Recognition of an NlpC/P60 domain by a minibinder

The target is an NlpC/P60 domain-containing protein from Gemmatimonadota, possibly one domain of a longer chain. Its site consists mainly of loops and helices.

Target sequence: MWGGTQDNGFDCSGLIQYAYGQHGIRLPRMSRDQAHAGAEVTPVADALRPGDILLFSARPGAGVTHVGLYVGELKFIHSSNRGVKLSRLDPADPEGAYWLDRWVGARRVIP

Starting minibinder, 83 residues: MLPLDVRVNKTTRTLPVRADGESTFEFVLEGVRVRVRVRDGRATVTAFDEARRDGWISVKARGRTNVGKLFPGKSIVVPLRLN

Backbone model:
């Protein structure tokens, strides 16, 4: 979602909703509601599994403002108003450090 | 000996370790007390939240990386043996 909503998660959460909808699973539309879907996963990379939802916050105290879909090997896909990207959760990558700074949790919808 | 990189946020400490031995290192990075235990072909890194509740910690060896939002007594592990 472009256009000034503080929760850009409309685009990002729509991707997650679409992906899970392809598997017959309905998730909430908004990132802030997806933040409570399924079971909590410890935010440690080796606890993650492909399909886990990564939760991000744009700044301290903002709540969940962005979500992505973990695809393994420190990689996740997510959507911005510029399209779908593959990004890394690897501190050796400058983009990875950016997402690690904002990472606040993970959820598992399919056990 | 191989290099083990332990990083808290922007600061990295590199330790020489043996994959086939046991060793323990303790130090402070970015105000976070860190313990590294090497045994059974693995390095276990534990962060203790002495001054900070936010941020992340990573460990890397032989091209493998683990990372997490791990403070108060939580650990991350990286294997030291590769094929």
């Amino acid at each position: 979602m472009w256009g000034g909503t503080q929760d850009n998660g409309f685009d990002c959460s729509g991707l997650i909703q679409y992906a899970y909808g392809q598997h017959g699973i309905r998730l909430p539309r908004m990132s802030r509601d997806q933040a409570h879907a399924g079971a909590e996963v410890t935010p440690v990379a080796d606890a993650l599994r492909p399909g886990d939802i990564l939760l991000f916050s744009a700044r301290p105290g903002a709540g969940v403002t962005h979500v992505g879909l973990y695809v393994g090997e420190l990689k996740f896909i997510h959507s911005s108003n510029r399209g779908v990207k593959l990004s890394r959760l690897d501190p050796a990558d400058p983009e990875g450090a950016y997402w690690l700074d904002r990472w606040v949790g993970a959820r598992r919808v399919i056990p | 000996m191989l290099p083990l990189d332990v990083r808290v946020n922007k600061t990295t400490r590199t330790l020489p370790v043996r994959a086939d031995g046991e060793s323990t290192f303790e130090f402070v990075l970015e105000g976070v007390r860190v313990r590294v235990r090497v045994r059974d072909g693995r390095a276990t890194v534990t962060a203790f939240d002495e001054a900070r509740r936010d941020g992340w910690i990573s460990v890397k060896a032989r091209g493998r990386t683990n990372v997490g939002k791990l403070f108060p007594g939580k650990s991350i592990v990286v294997p030291l043996r590769l094929n």

The binder's seventh strand runs along target residues Pro43 to Asp46, and its sixth faces target Pro91 and the helix bearing Leu100. All structures are computed, and every verdict on binding comes from prediction rather than measurement. Each candidate derives from the working design, the best so far. Mutated residues are always the binder's, and the partners they touch are the target's.

1. Tryptophan 56 to glutamine, asparagine 66 to valine and isoleucine 76 to threonine come first. Trp56 lies against Pro91, Ala97 and Leu100 and hydrogen-bonds to Asp101; Asn66 bonds to Asp46, and Ile76 touches Val44. Predicted verdict: a large loss. No reliable complex emerges, perhaps because nonpolar cover and hydrogen bonds are removed together.

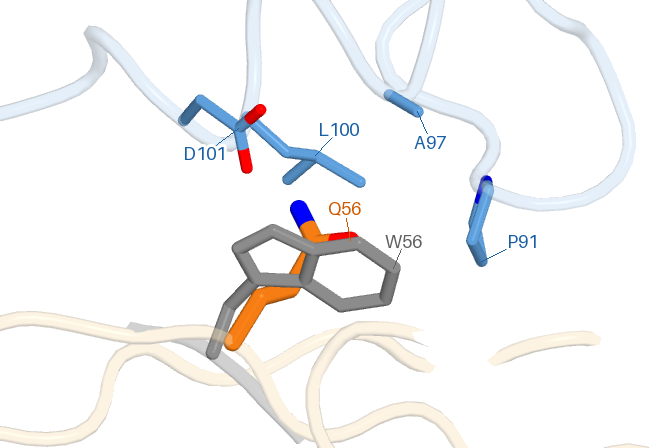
Tryptophan 56 to glutamine, overlaid on the earlier pose, with the old side chain gray, the new orange, and target Pro91, Ala97, Leu100 and Asp101 blue. Each close-up shows one of several predicted models, with close polar atoms joined by dashes; a bond that most other predictions lack is treated as absent in the text.

2. The binder is modified through arginine 7 to tyrosine, asparagine 66 to leucine and valine 77 to alanine. Arg7 hydrogen-bonds to the Pro91 backbone and Asn66 to Asp46, which Val77 grazes. Predicted affinity falls sharply. Despite new contacts elsewhere, Tyr7 finds no steady partner, Ala77 brushes Val44, and Leu66 only skims Ala45 and Asp46. Lost hydrogen bonds are a likely cause.

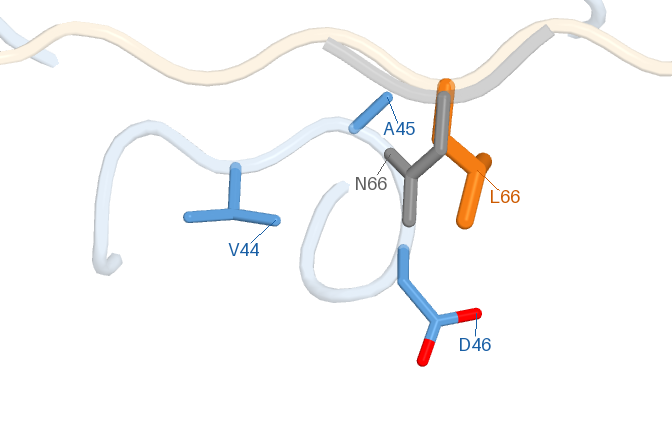
Asparagine 66 to leucine, beside target Val44, Ala45 and Asp46.

3. Arginine 7 to isoleucine and serine 58 to glutamine alter Pro91's hydrogen-bond partner and a glancing neighbour, while asparagine 66 to leucine alters Asp46's partner. Modelled affinity trails the working design's by far. The pose is uncertain; leucine's side chain cannot supply the amide's hydrogen bonds, which may contribute.

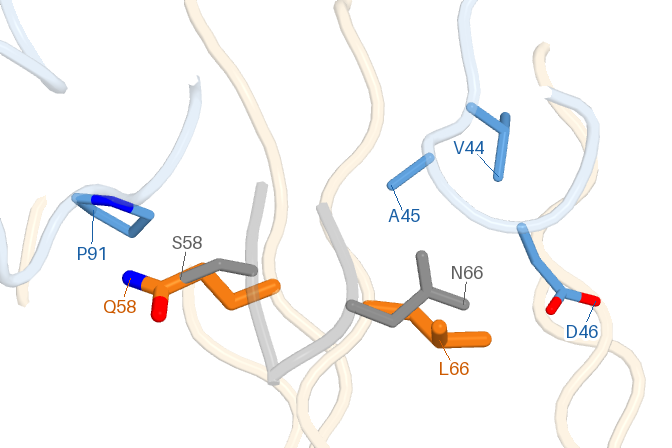
Asparagine 66 to leucine and serine 58 to glutamine, with target Asp46 and Pro91.

4. Valine 67 to glycine, lysine 69 to arginine and leucine 70 to proline alter the seventh strand. Val67 and Lys69 pair backbone to backbone with Ala45 and Pro43; Leu70 has no steady partner. Predicted engagement wanes greatly. No dependable pose results, plausibly because flexible glycine and kinking proline both disfavor strands.

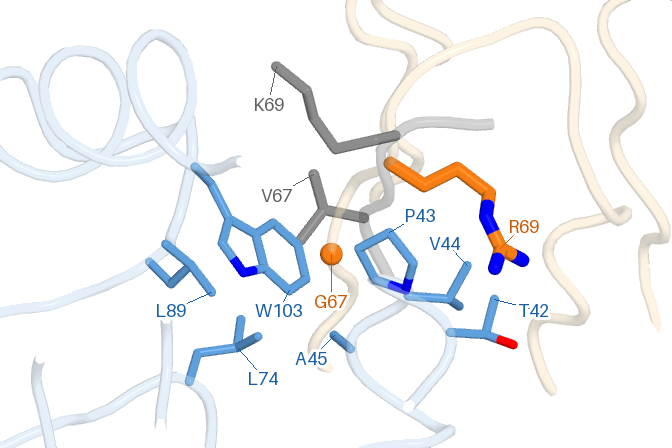
Lysine 69 to arginine and valine 67 to glycine, overlaid on the earlier pose near target Pro43, Ala45 and Trp103.

5. Threonine 11 to serine and arginine 62 to alanine, both outside the interface, accompany valine 67 to threonine. Val67 pairs with Ala45 and touches Leu100. Predicted verdict: a gain, making this the working design. Thr67 keeps those contacts, and its hydroxyl reaches the Leu89 backbone. Binder Ser58 settles against Pro91, and binder Asn66 and Lys69 add bonds to the target backbone while Arg7 loses its own. No single mutation can be credited.

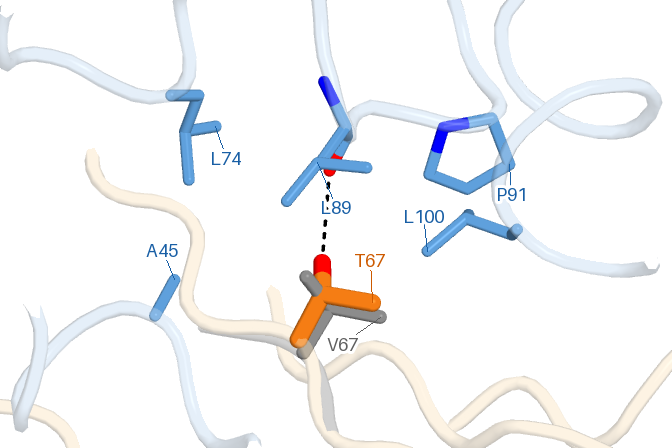
Valine 67 to threonine, among target Ala45, Leu89 and Leu100.

6. The mutations are serine 58 to threonine, threonine 65 to aspartate and lysine 69 to arginine. Ser58 touches Pro91, Thr65 touches Leu74, and Lys69 bonds to the backbone of Leu100, Asp101 and Trp103. Computed affinity falls steeply, with no trustworthy pose. Arginine's flat guanidinium may fit poorly among carbonyls that accommodate lysine's compact ammonium group.

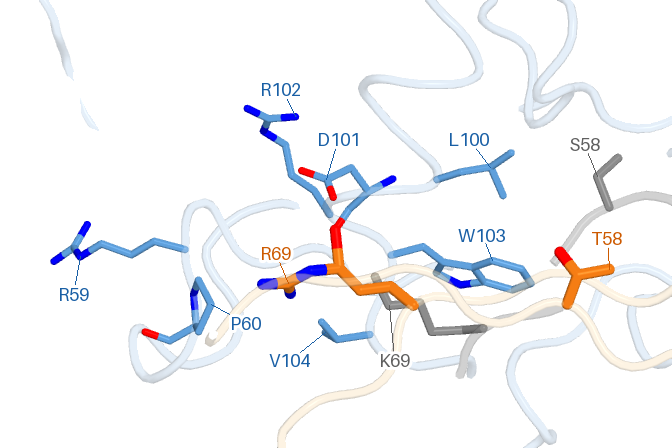
Lysine 69 to arginine and serine 58 to threonine, with target Leu100, Asp101 and Trp103.

7. Asparagine 66 to tryptophan, glycine 68 to tryptophan and lysine 69 to methionine come together. Asn66 and Lys69 bond to the target backbone, while Gly68 grazes Pro43, Val44 and Trp103. Expected affinity lies far below the working design's. Placement is unreliable; the indoles may crowd the strand, and methionine lacks lysine's hydrogen-bonding tip.

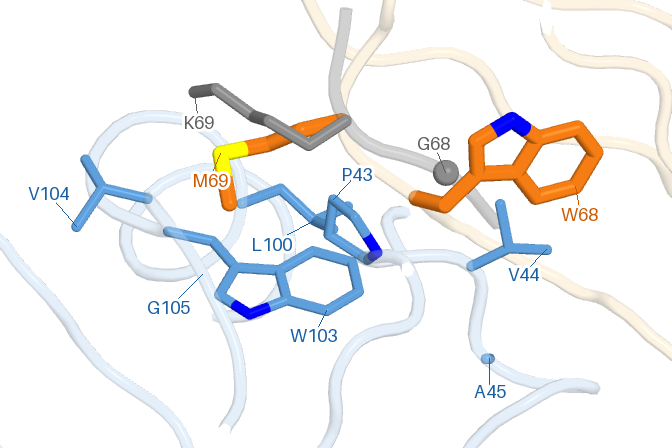
Lysine 69 to methionine and glycine 68 to tryptophan, overlaid on the earlier pose near target Pro43, Val44 and Trp103.

8. Threonine 65 to isoleucine, threonine 67 to alanine and lysine 69 to glutamine replace residues resting on Leu74, Leu100 and Trp103, respectively. Modelled engagement weakens severely, and no pose is convincing. Glutamine is polar but shorter than lysine and uncharged, so it may serve the target's carbonyls less well.

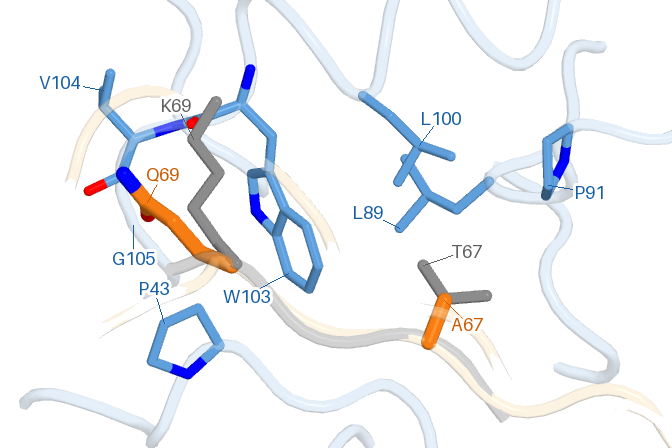
Lysine 69 to glutamine and threonine 67 to alanine, overlaid on the earlier pose near target Leu89, Leu100 and Trp103.

9. Threonine 65 to tyrosine, lysine 69 to histidine and phenylalanine 71 to methionine are scored. Thr65 meets Leu74, Lys69 meets Pro43 and Trp103, and Phe71 meets Pro43 and Val104. Predicted verdict: a heavy loss. The complex is unresolved; histidine probably lacks lysine's reach, though the other mutations may contribute.

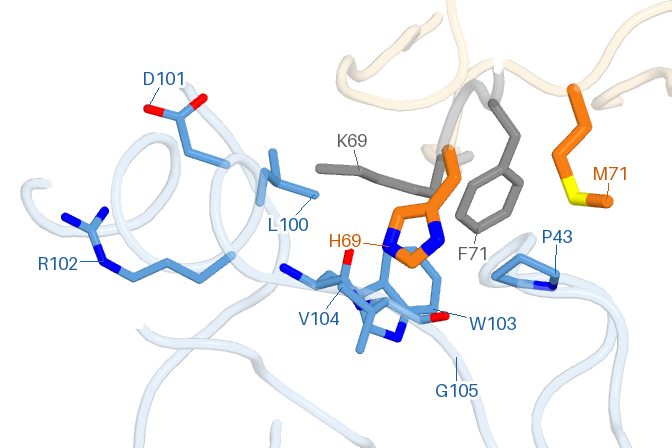
Lysine 69 to histidine and phenylalanine 71 to methionine, overlaid on the earlier pose near target Pro43, Trp103 and Val104.

10. The binder changes through serine 58 to proline, isoleucine 76 to phenylalanine and valine 78 to isoleucine. Ser58 rests on Pro91 and Ile76 on Val44, which Val78 grazes. Predicted affinity drops greatly, leaving no secure pose. Proline removes a backbone hydrogen-bond donor and may distort the binder's sixth strand.

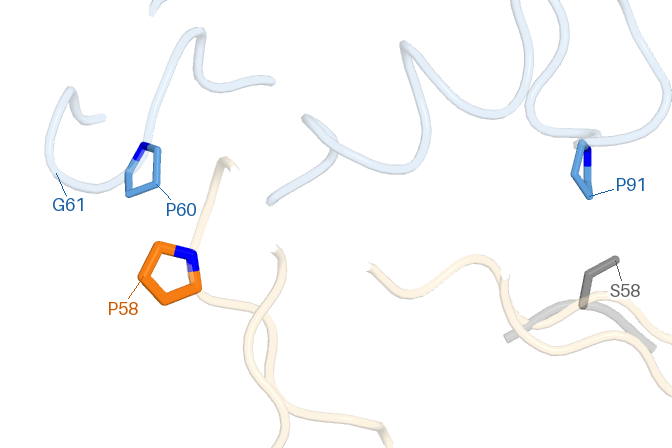
Serine 58 to proline, overlaid on the earlier pose near target Pro60, Gly61 and Pro91.

11. Glycine 31 to arginine, phenylalanine 48 to arginine and aspartate 49 to leucine alter loop and fifth-strand residues without steady target contacts. Predicted affinity exceeds that of the working design, which this candidate replaces. The new residues also lack steady partners, so their contacts do not explain the gain.

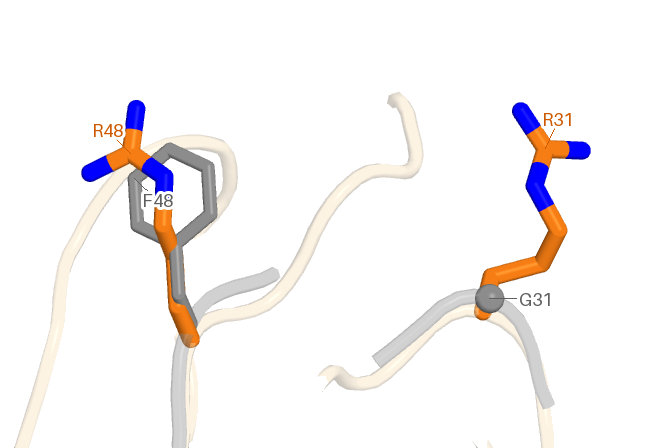
Glycine 31 to arginine and phenylalanine 48 to arginine, with no target residue near enough to draw.

12. Arginine 7 to leucine, asparagine 66 to aspartate and isoleucine 76 to leucine replace residues now lying against Pro91, Asp46 and Val44, respectively. Computed engagement wanes sharply, and the pose is uncertain. Aspartate keeps asparagine's shape but loses its donor group, and its charge may repel target Asp46.

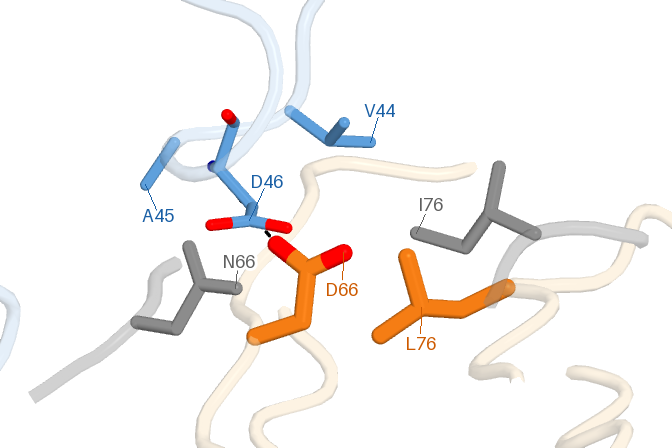
Asparagine 66 to aspartate and isoleucine 76 to leucine, beside target Val44 and Asp46.

13. Threonine 67 to phenylalanine joins valine 77 to phenylalanine and valine 78 to leucine. Thr67 contacts Ala45, Leu89 and Leu100; both valines graze Val44. Predicted verdict: a loss. Phe67 keeps the backbone pairing and also spreads over Leu74, Pro91 and Trp103, while Leu78 settles on Val44. However, binder Arg7, Thr65 and Asn66 each lose a contact, suggesting that added bulk displaces them.

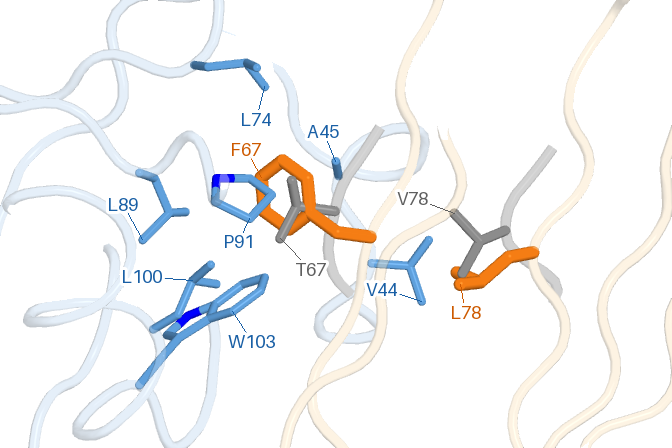
Threonine 67 to phenylalanine and valine 78 to leucine, with target Val44, Leu74, Leu89 and Trp103.

14. The candidate carries serine 58 to leucine, threonine 65 to tyrosine and proline 79 to isoleucine. Ser58 touches Pro91, Thr65 touches Leu74, and Pro79 skims Asp46. Expected affinity falls far. No credible complex forms, possibly because binder positions 58 and 65 have little spare room.

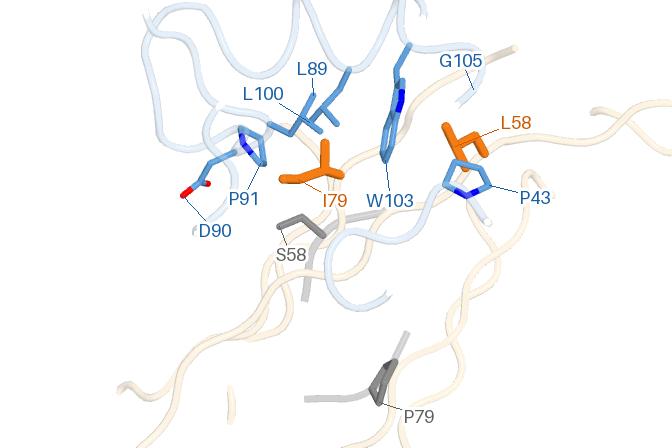
Serine 58 to leucine and proline 79 to isoleucine, overlaid on the earlier pose near target Pro43 and Pro91.

15. Aspartate 54 to serine, threonine 67 to valine and proline 79 to threonine are combined. Asp54 has no steady partner, Thr67 bonds to Leu89, and Pro79 grazes Asp46. Predicted affinity about equals that of the working design, which stays. Val67 retains Ala45 and Leu100 without the Leu89 bond, suggesting that the hydroxyl is dispensable.

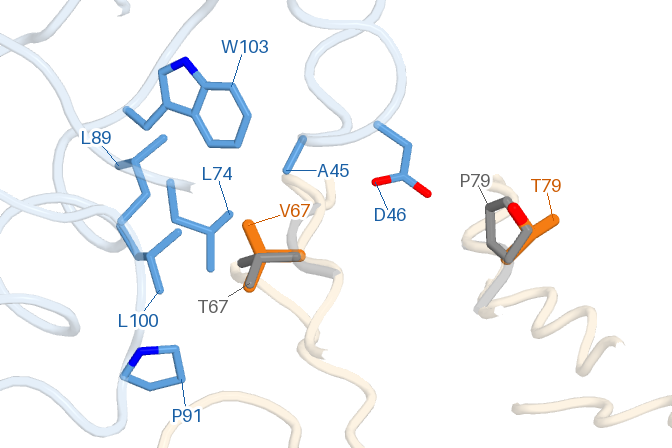
Threonine 67 to valine and proline 79 to threonine, with target Ala45, Asp46 and Leu100.

16. Asparagine 66 to leucine, lysine 69 to tyrosine and phenylalanine 71 to glutamine replace partners of Asp46, Trp103 and Val104, respectively. Modelled engagement diminishes greatly. The binder has no reliable placement, probably because hydrogen bonding is disrupted at both ends of its seventh strand.

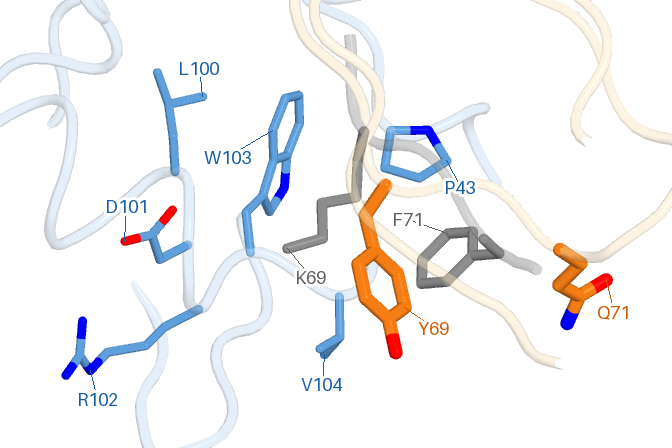
Lysine 69 to tyrosine and phenylalanine 71 to glutamine, with target Pro43, Trp103 and Val104.

17. Phenylalanine 25 to histidine and glycine 41 to arginine, both outside the interface, accompany threonine 67 to valine, which replaces Leu89's partner. Predicted verdict: roughly neutral, so the working design stands. Val67 again pairs with Ala45 and touches Leu100, implying that its threonine-like shape suffices.

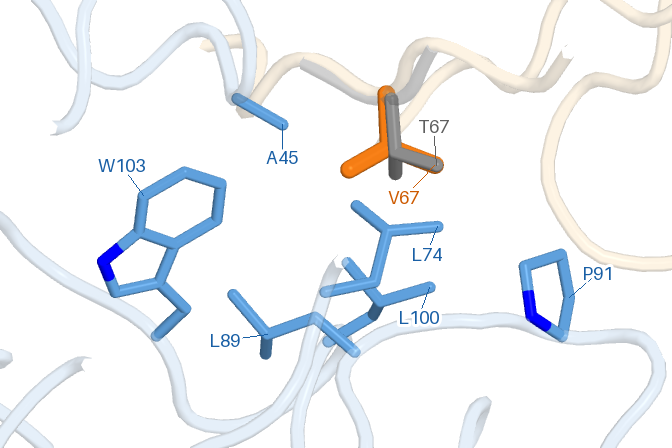
Threonine 67 to valine, among target Ala45, Leu89 and Leu100.

18. The binder is modified through arginine 7 to isoleucine, glycine 68 to leucine and phenylalanine 71 to tryptophan. Arg7 touches Pro91, Gly68 skims Pro43, Val44 and Trp103, and Phe71 covers Pro43 and Val104. Predicted affinity falls steeply. Ile7 keeps Pro91, Leu68 presses on Val44, and Trp71 retains only Val104. Extra bulk may spoil the fit around target Pro43.

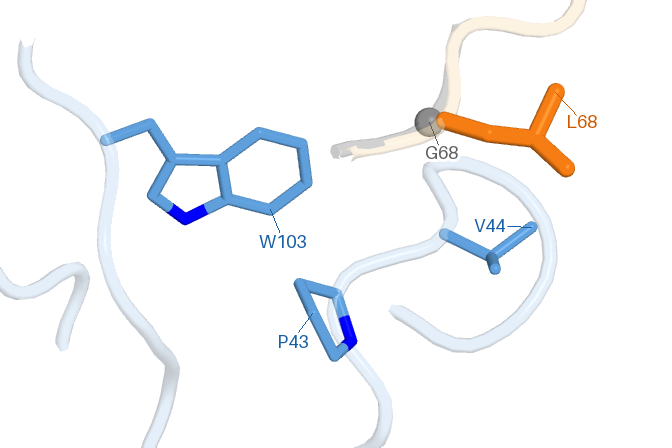
Glycine 68 to leucine, beside target Pro43, Val44 and Trp103.

19. Aspartate 54 to proline accompanies threonine 67 to valine and phenylalanine 71 to arginine. Asp54 lacks a steady partner, Thr67 bonds to Leu89, and Phe71 covers Pro43 and Val104. Computed affinity roughly matches that of the working design, which is kept. Val67 behaves as before. Arg71 touches Pro43, bonds to the Val104 backbone and forms a salt bridge with Glu40, perhaps compensating for the lost ring.

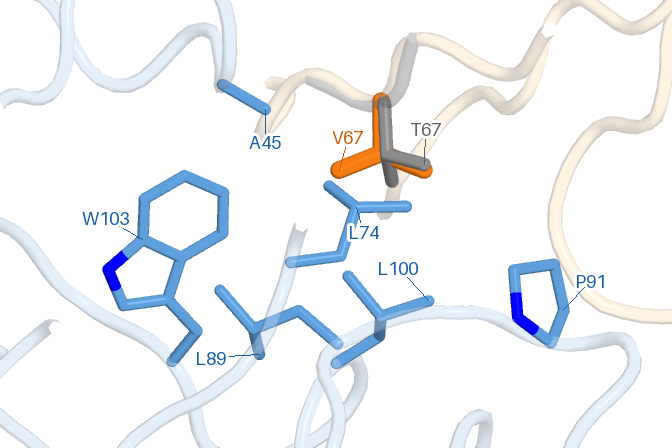
Threonine 67 to valine, with target Ala45, Leu74 and Leu100.

The best design is candidate 11, predicted to bind far better than the start. It carries threonine 11 to serine, glycine 31 to arginine, phenylalanine 48 to arginine, aspartate 49 to leucine, arginine 62 to alanine and valine 67 to threonine.

Final sequence: MLPLDVRVNKSTRTLPVRADGESTFEFVLERVRVRVRVRDGRATVTARLEARRDGWISVKAAGRTNTGKLFPGKSIVVPLRLN

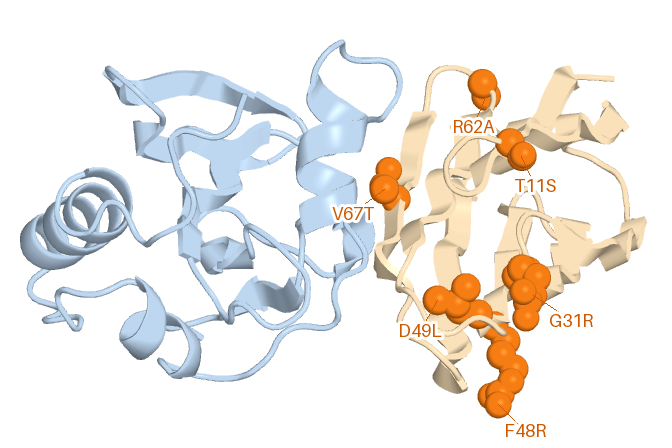
The final complex, with the target pale blue, the binder pale orange and side chains differing from the start as orange spheres.

The predictions favor a binder strand paired with the backbone of target Pro43 and Ala45, although every positional preference is inferred from grouped mutations. On that strand they favor small Thr65 against target Leu74, the Asn66 amide at target Asp46, compact threonine or valine at 67, glycine at 68, and Lys69 reaching the target carbonyls of Leu100, Asp101 and Trp103. Alongside, the binder's aromatic Trp56 and small Ser58 cover target Pro91, and its aliphatic Ile76 covers target Val44. Binder position 71 appears to accept phenylalanine or arginine, and positions outside the interface may offer gains. The predictions disfavor replacing binder Asn66 or Lys69, introducing proline into the contacting strands, and adding bulk at 58, 65, 67 or 68.